Nanobody variants against an ArsR family regulator

The target is an ArsR family transcriptional regulator from Pseudomonadota: MDIKQAVPALGALAHASRLAIFRHLVELGPEGAFPGELIEKFELPAATLSFHLKNLAHAGLIEGEQQGRYIRYRANFQQMQGLVDYLTQHCCGGDRSKCFGK

The starting nanobody, numbered sequentially, is: EVQLVESGGGLVQAGGSLRLFCAASGFTFSSFVMAWLRQAPGKRREWVALILTRGLAIYAKSVKDRFTISRDNAKNTVSLQMNSLKPEDTAIYFCAKYDSNTNRQSFSWGQGTQVTVSS

The two are predicted to dock like this:
Amino acid sequence: MDIKQAVPALGALAHASRLAIFRHLVELGPEGAFPGELIEKFELPAATLSFHLKNLAHAGLIEGEQQGRYIRYRANFQQMQGLVDYLTQHCCGGDRSKCFGK
Amino acid sequence: EVQLVESGGGLVQAGGSLRLFCAASGFTFSSFVMAWLRQAPGKRREWVALILTRGLAIYAKSVKDRFTISRDNAKNTVSLQMNSLKPEDTAIYFCAKYDSNTNRQSFSWGQGTQVTVSS
């Protein structure tokens, strides 16, 4: 990941609802969730949730998979790791494992 | 050719501990998210834990705080420490490589190792 990918990703996360949605999808692991589950959990209007999901997806932070007539969304774990790596590159003399005990 | 070889399974009493190991070869191990999956008799294969390339771990709710996934990028290994085991943890455990951008299966997995937890 470079700055051209990192800035849009950070911009997408710079919103309370989008950050909460993203963190929730991360906790659900590769199973993710359908929009109906997210509407219920976050108590958002469907159009508002759809806008947030599109924003997160355009930034590469989540992926949608068609399952019948519904789309299941999940966190893009490679992109999440890429963003964390970008933010911590050159940390601790270029050895990022020393920054986080790994 | 991607190879994932699990070991360390066995029979253990409830409340006990077990450590699984996975040896990986045939791909650039340090560049991939790795995981443990499990499949209980008569049930679907489910994810247990993910570990990102730099060691950030994410756990299924049912095993959080009892299981710990770790990786050694120098040795191309993944481990799963399983504590406070319950009979519900009885399953075949699979080491898996996360295959990003696939539409059907996000994982390639090995042959598995049997874990049996008796009461």

All structures and mutation effects here are inferred from computational predictions, not measured.

What does S31->T do in the binder's CDR1, where serine only grazes target Q78? It is expected to make no difference against the starting design, our first reference. Threonine remains just as peripheral.

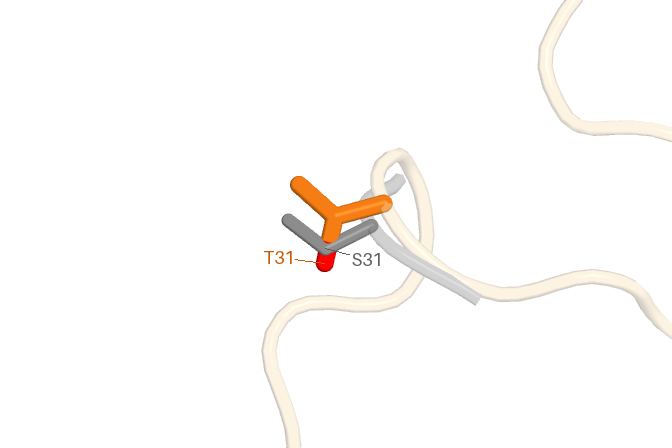
S31->T, with the old side chain gray and the new orange; target residues, blue elsewhere, are too distant to appear. Throughout, dashed lines are the polar contacts of just the one model drawn; the text goes by what most predictions agree on, which may be fewer bonds.

Would the longer side chain of S31->M matter at that same spot? This candidate also comes out level. Methionine still only brushes target Q78, so serine stays.

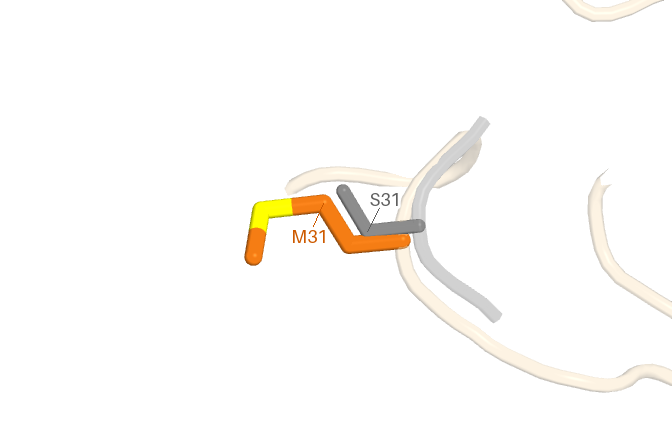
S31->M, with no target residue in range.

How does T53->S fare together with T102->N? In CDR2, the T53 backbone hydrogen-bonds to target Q81, while T102 in CDR3 has no steady partner. The pair is expected to help and becomes the reference. S53 keeps the backbone bond and adds a side-chain bond to Q81, while N102 stays unengaged. The binder's S31 backbone gains bonds to target Q78 and Q81, though L50 and R54 lose some packing. The added bonds may explain the gain, but neither mutation is tested alone.

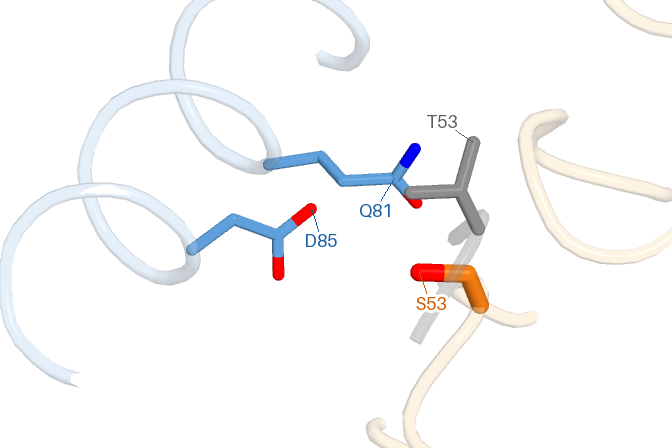
T53->S beside target Q81 and D85.

With the S31 backbone now bonded to target Q78 and Q81, what does S31->R change? The predicted effect is neutral. Arginine keeps both bonds, suggesting that this position works through its main chain.

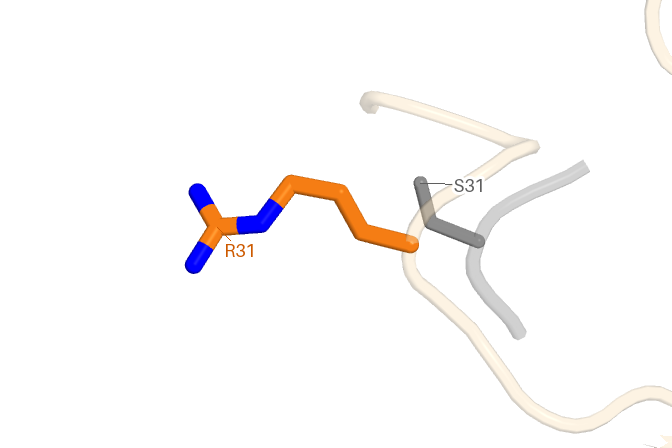
S31->R, with no target residue near enough to draw.

What follows from S53->Y, given serine's backbone and side-chain bonds to target Q81? The mutation is expected to hurt. Tyrosine lies against target Q81 and D85, but those bonds disappear, as does the one from binder S31 to Q81. The ring probably crowds a close polar fit.

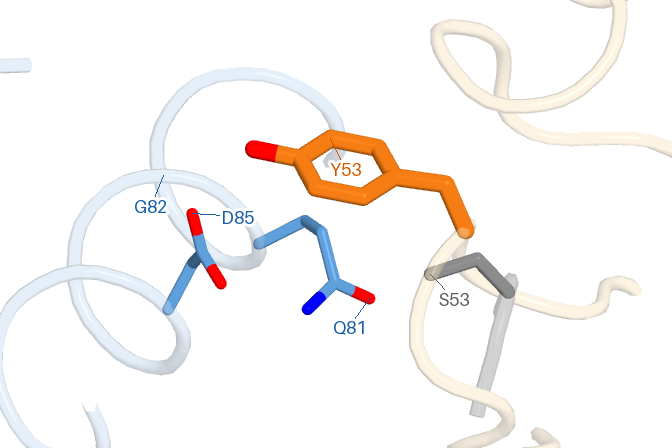
S53->Y with target Q81, G82 and D85.

L50 in CDR2 rests against target F77, so what about L50->I? No real change is expected, and leucine stays. Isoleucine touches target P30 as well as F77, and binder V33 meets target Q78. Either aliphatic shape seems to suit this hydrophobic patch.

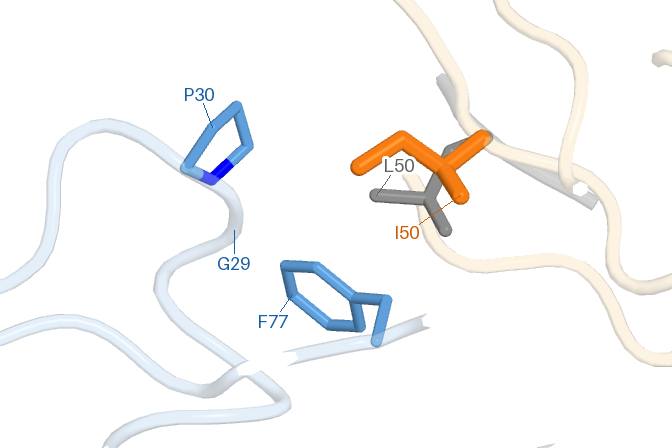
L50->I with target G29, P30 and F77.

What happens with Q105->A in CDR3, where glutamine contacts target E63 and R74 and bonds to the A75 backbone? The candidate is predicted to match the reference. Alanine gives up those contacts and makes a backbone bond to E63, so the long side chain appears dispensable.

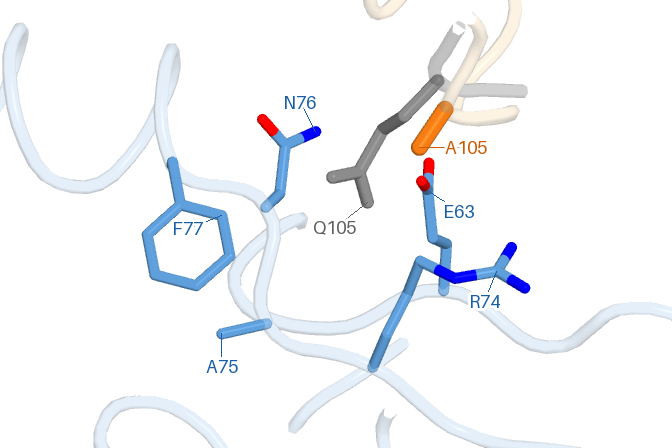
Q105->A near target E63, R74 and A75.

How do L50->H and Y98->F act together? Both original residues touch target F77, and Y98, in CDR3, also bonds to its backbone. The combination is expected to hurt. Both replacements still touch F77, and F98 reaches target P30, but the tyrosine's bond is gone and binder I58 loses F77. A polar histidine in a hydrophobic patch, the missing hydroxyl, or both could be responsible.

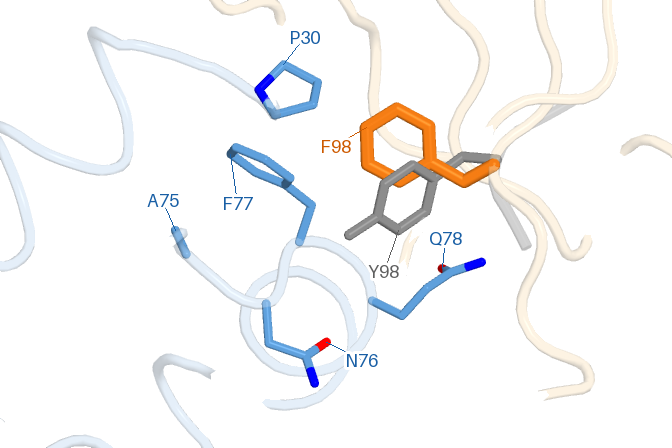
Y98->F near target P30, F77 and Q78.

What does L52->D do in CDR2, where leucine leans on target M80? It is expected to hurt badly. The binder can no longer be placed reliably, so there are no new contacts to read. A plausible cause is the cost of burying a charge where a hydrophobic side chain sat.

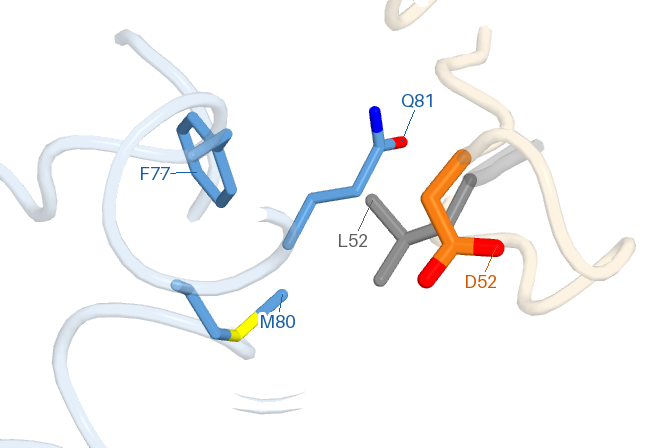
L52->D with target F77, M80 and Q81.

What of Y98->V alone, replacing the ring and hydroxyl that engage target F77? The expected effect is neutral, and tyrosine is retained. Valine merely skims target Q78, but binder Q105 now bonds to the F77 backbone, while V33 and L50 gain packing. Neighbours apparently can compensate for the tyrosine.

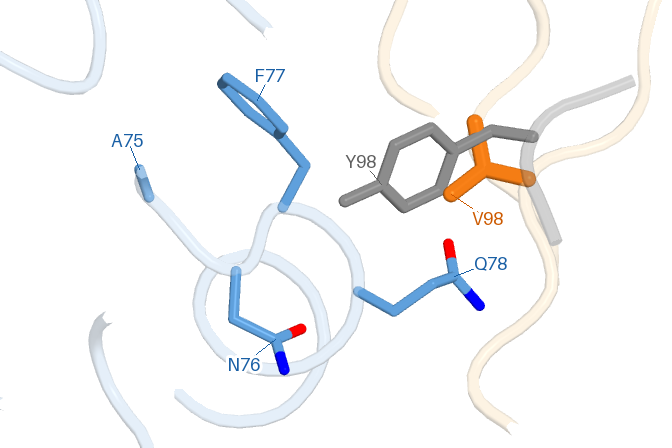
Y98->V with target A75 through Q78.

How does S53->K compare with the serine bonded to target Q81? Lysine is expected to hurt. It hardly reaches Q81, and binder S31 loses its bonds to target Q78 and Q81. Taken with tyrosine, this suggests that long or bulky side chains disrupt the local hydrogen bonding.

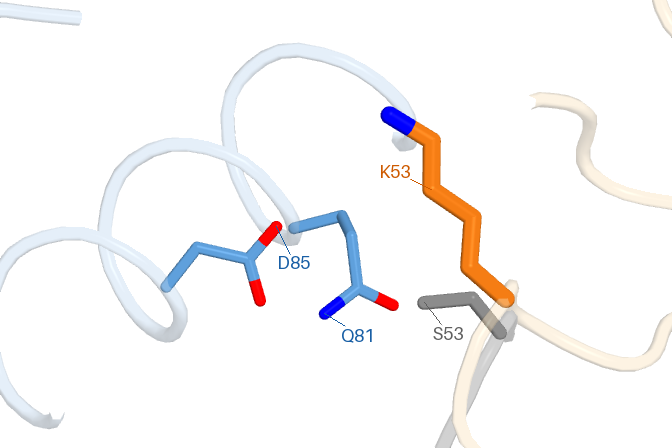
S53->K beside target Q81 and D85.

Y59 in CDR2 makes only glancing contact with target E27; what does Y59->F bring? It is expected to help, and this candidate becomes the reference. Phenylalanine is equally marginal at E27. Elsewhere, binder S100 gains a bond to target E63 and S31 loses its bond to target Q78. These contacts do not clearly explain the gain.

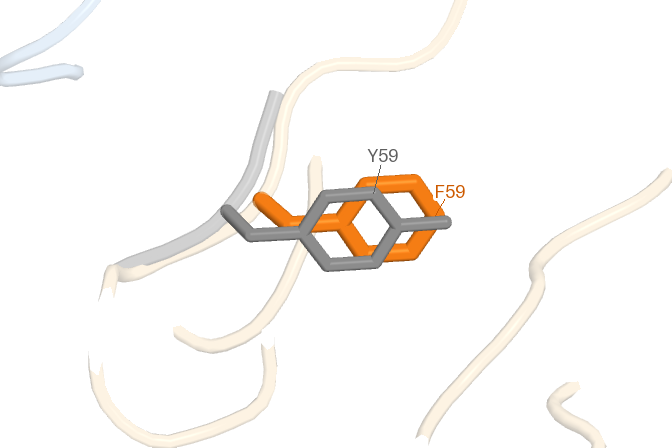
Y59->F, with no target residue close enough to show.

What is the effect of F107->I in CDR3, where the ring sits against target P30? The swap is expected to hurt. Isoleucine finds no lasting contact and the binder shifts, gaining CDR1 contacts with target Q78 while L52 loses target Q81 and I58 loses target F77. Aromatic packing on proline likely steadies the binder's orientation.

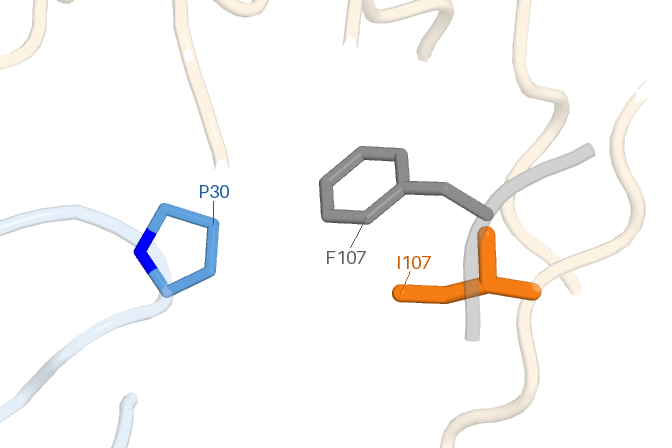
F107->I beside target P30.

R104 in CDR3 only brushes target E63, so how does the charge reversal R104->E play out? It is expected to hurt. Glutamate has no stable partner, and the bonds from binder Y98 to target F77 and binder S100 to target E63 vanish. Repulsion from the target's E63 and nearby E65 may unsettle the loop.

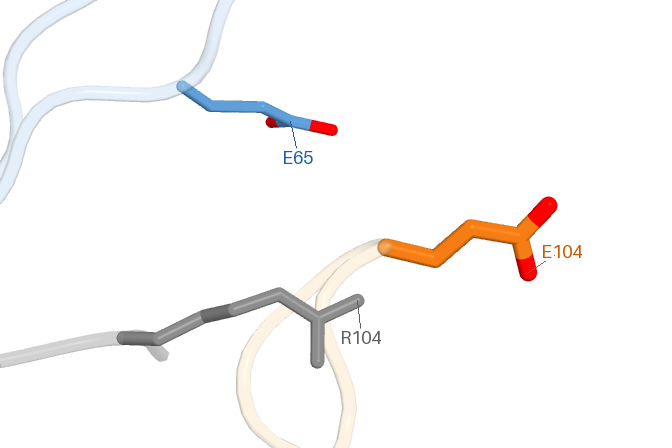
R104->E near target E65, with the old binder overlaid on the new pose.

What does S100->N do in CDR3, where serine bonds to target E63 and N76 and, through its backbone, Q78? The mutation is expected to help and joins the reference. Asparagine keeps the E63 and Q78 bonds and packs against N76 instead of bonding to it. Its larger amide may fill this polar site better.

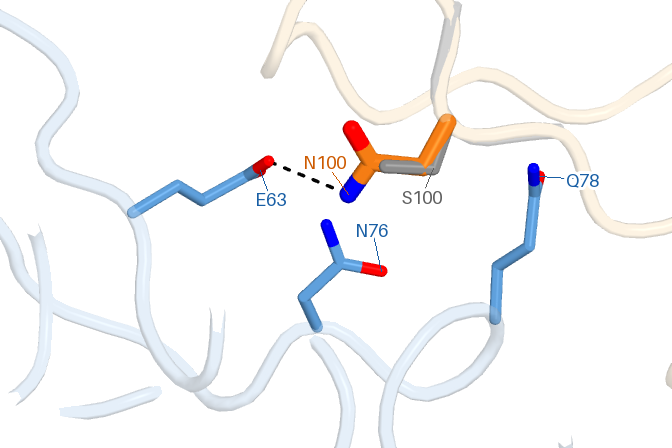
S100->N with target E63, N76 and Q78.

How does R54->L fare in CDR2, where arginine lies against target D85 and F100, bonds to T88 and sits near the like-charged R96? It is expected to hurt severely. Leucine touches target R96 and F100 but loses D85 and T88, and binder S53 loses its side-chain bond to target Q81. Arginine's reach and polar contacts seem to outweigh any repulsion.

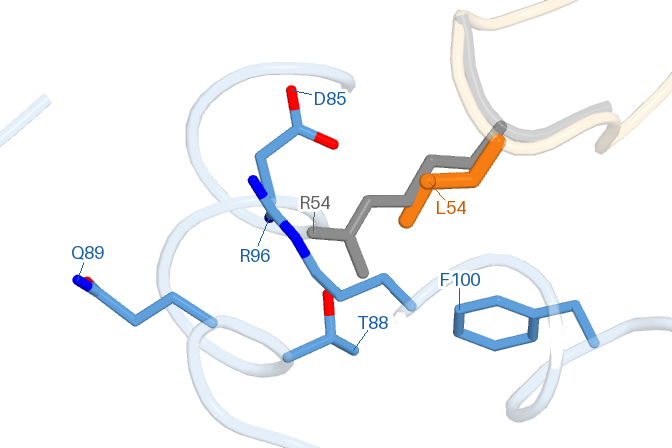
R54->L among target D85, T88, R96 and F100.

The best candidate carries T53->S, Y59->F, S100->N and T102->N. It is predicted to be far better than the start, with moderate confidence in its interface: EVQLVESGGGLVQAGGSLRLFCAASGFTFSSFVMAWLRQAPGKRREWVALILSRGLAIFAKSVKDRFTISRDNAKNTVSLQMNSLKPEDTAIYFCAKYDNNNNRQSFSWGQGTQVTVSS

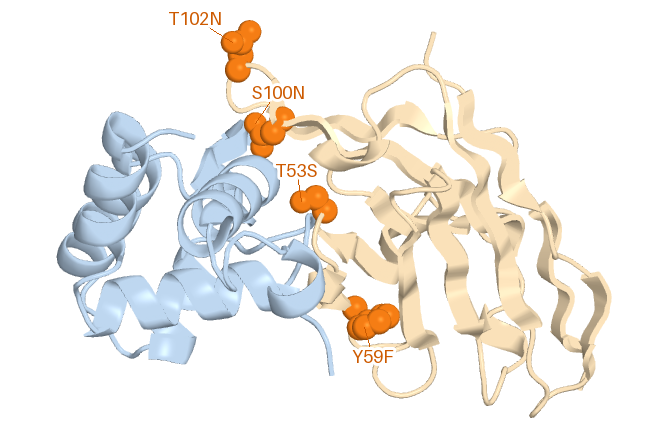
The final complex, with the target pale blue, the binder pale orange and the mutated side chains as orange spheres.

The predictions favor a binder that covers the target's patch around P30 and F77 with hydrophobic side chains: W47, I58, leucine or isoleucine at 50, and an aromatic ring at 107. Along the target helix bearing Q81, D85 and T88, they favor leucine at binder position 52, a small hydrogen-bonding residue at 53 and arginine at 54. Asparagine suits position 100, facing target E63 and N76, and phenylalanine is preferred at 59 for unclear reasons.

Binder positions 31 and 105 tolerate the replacements tried, and 98 accepts valine. The predictions argue against acidic residues at 52 or 104, large residues at 53, aliphatic replacements at 54 or 107, and histidine at 50 combined with phenylalanine at 98.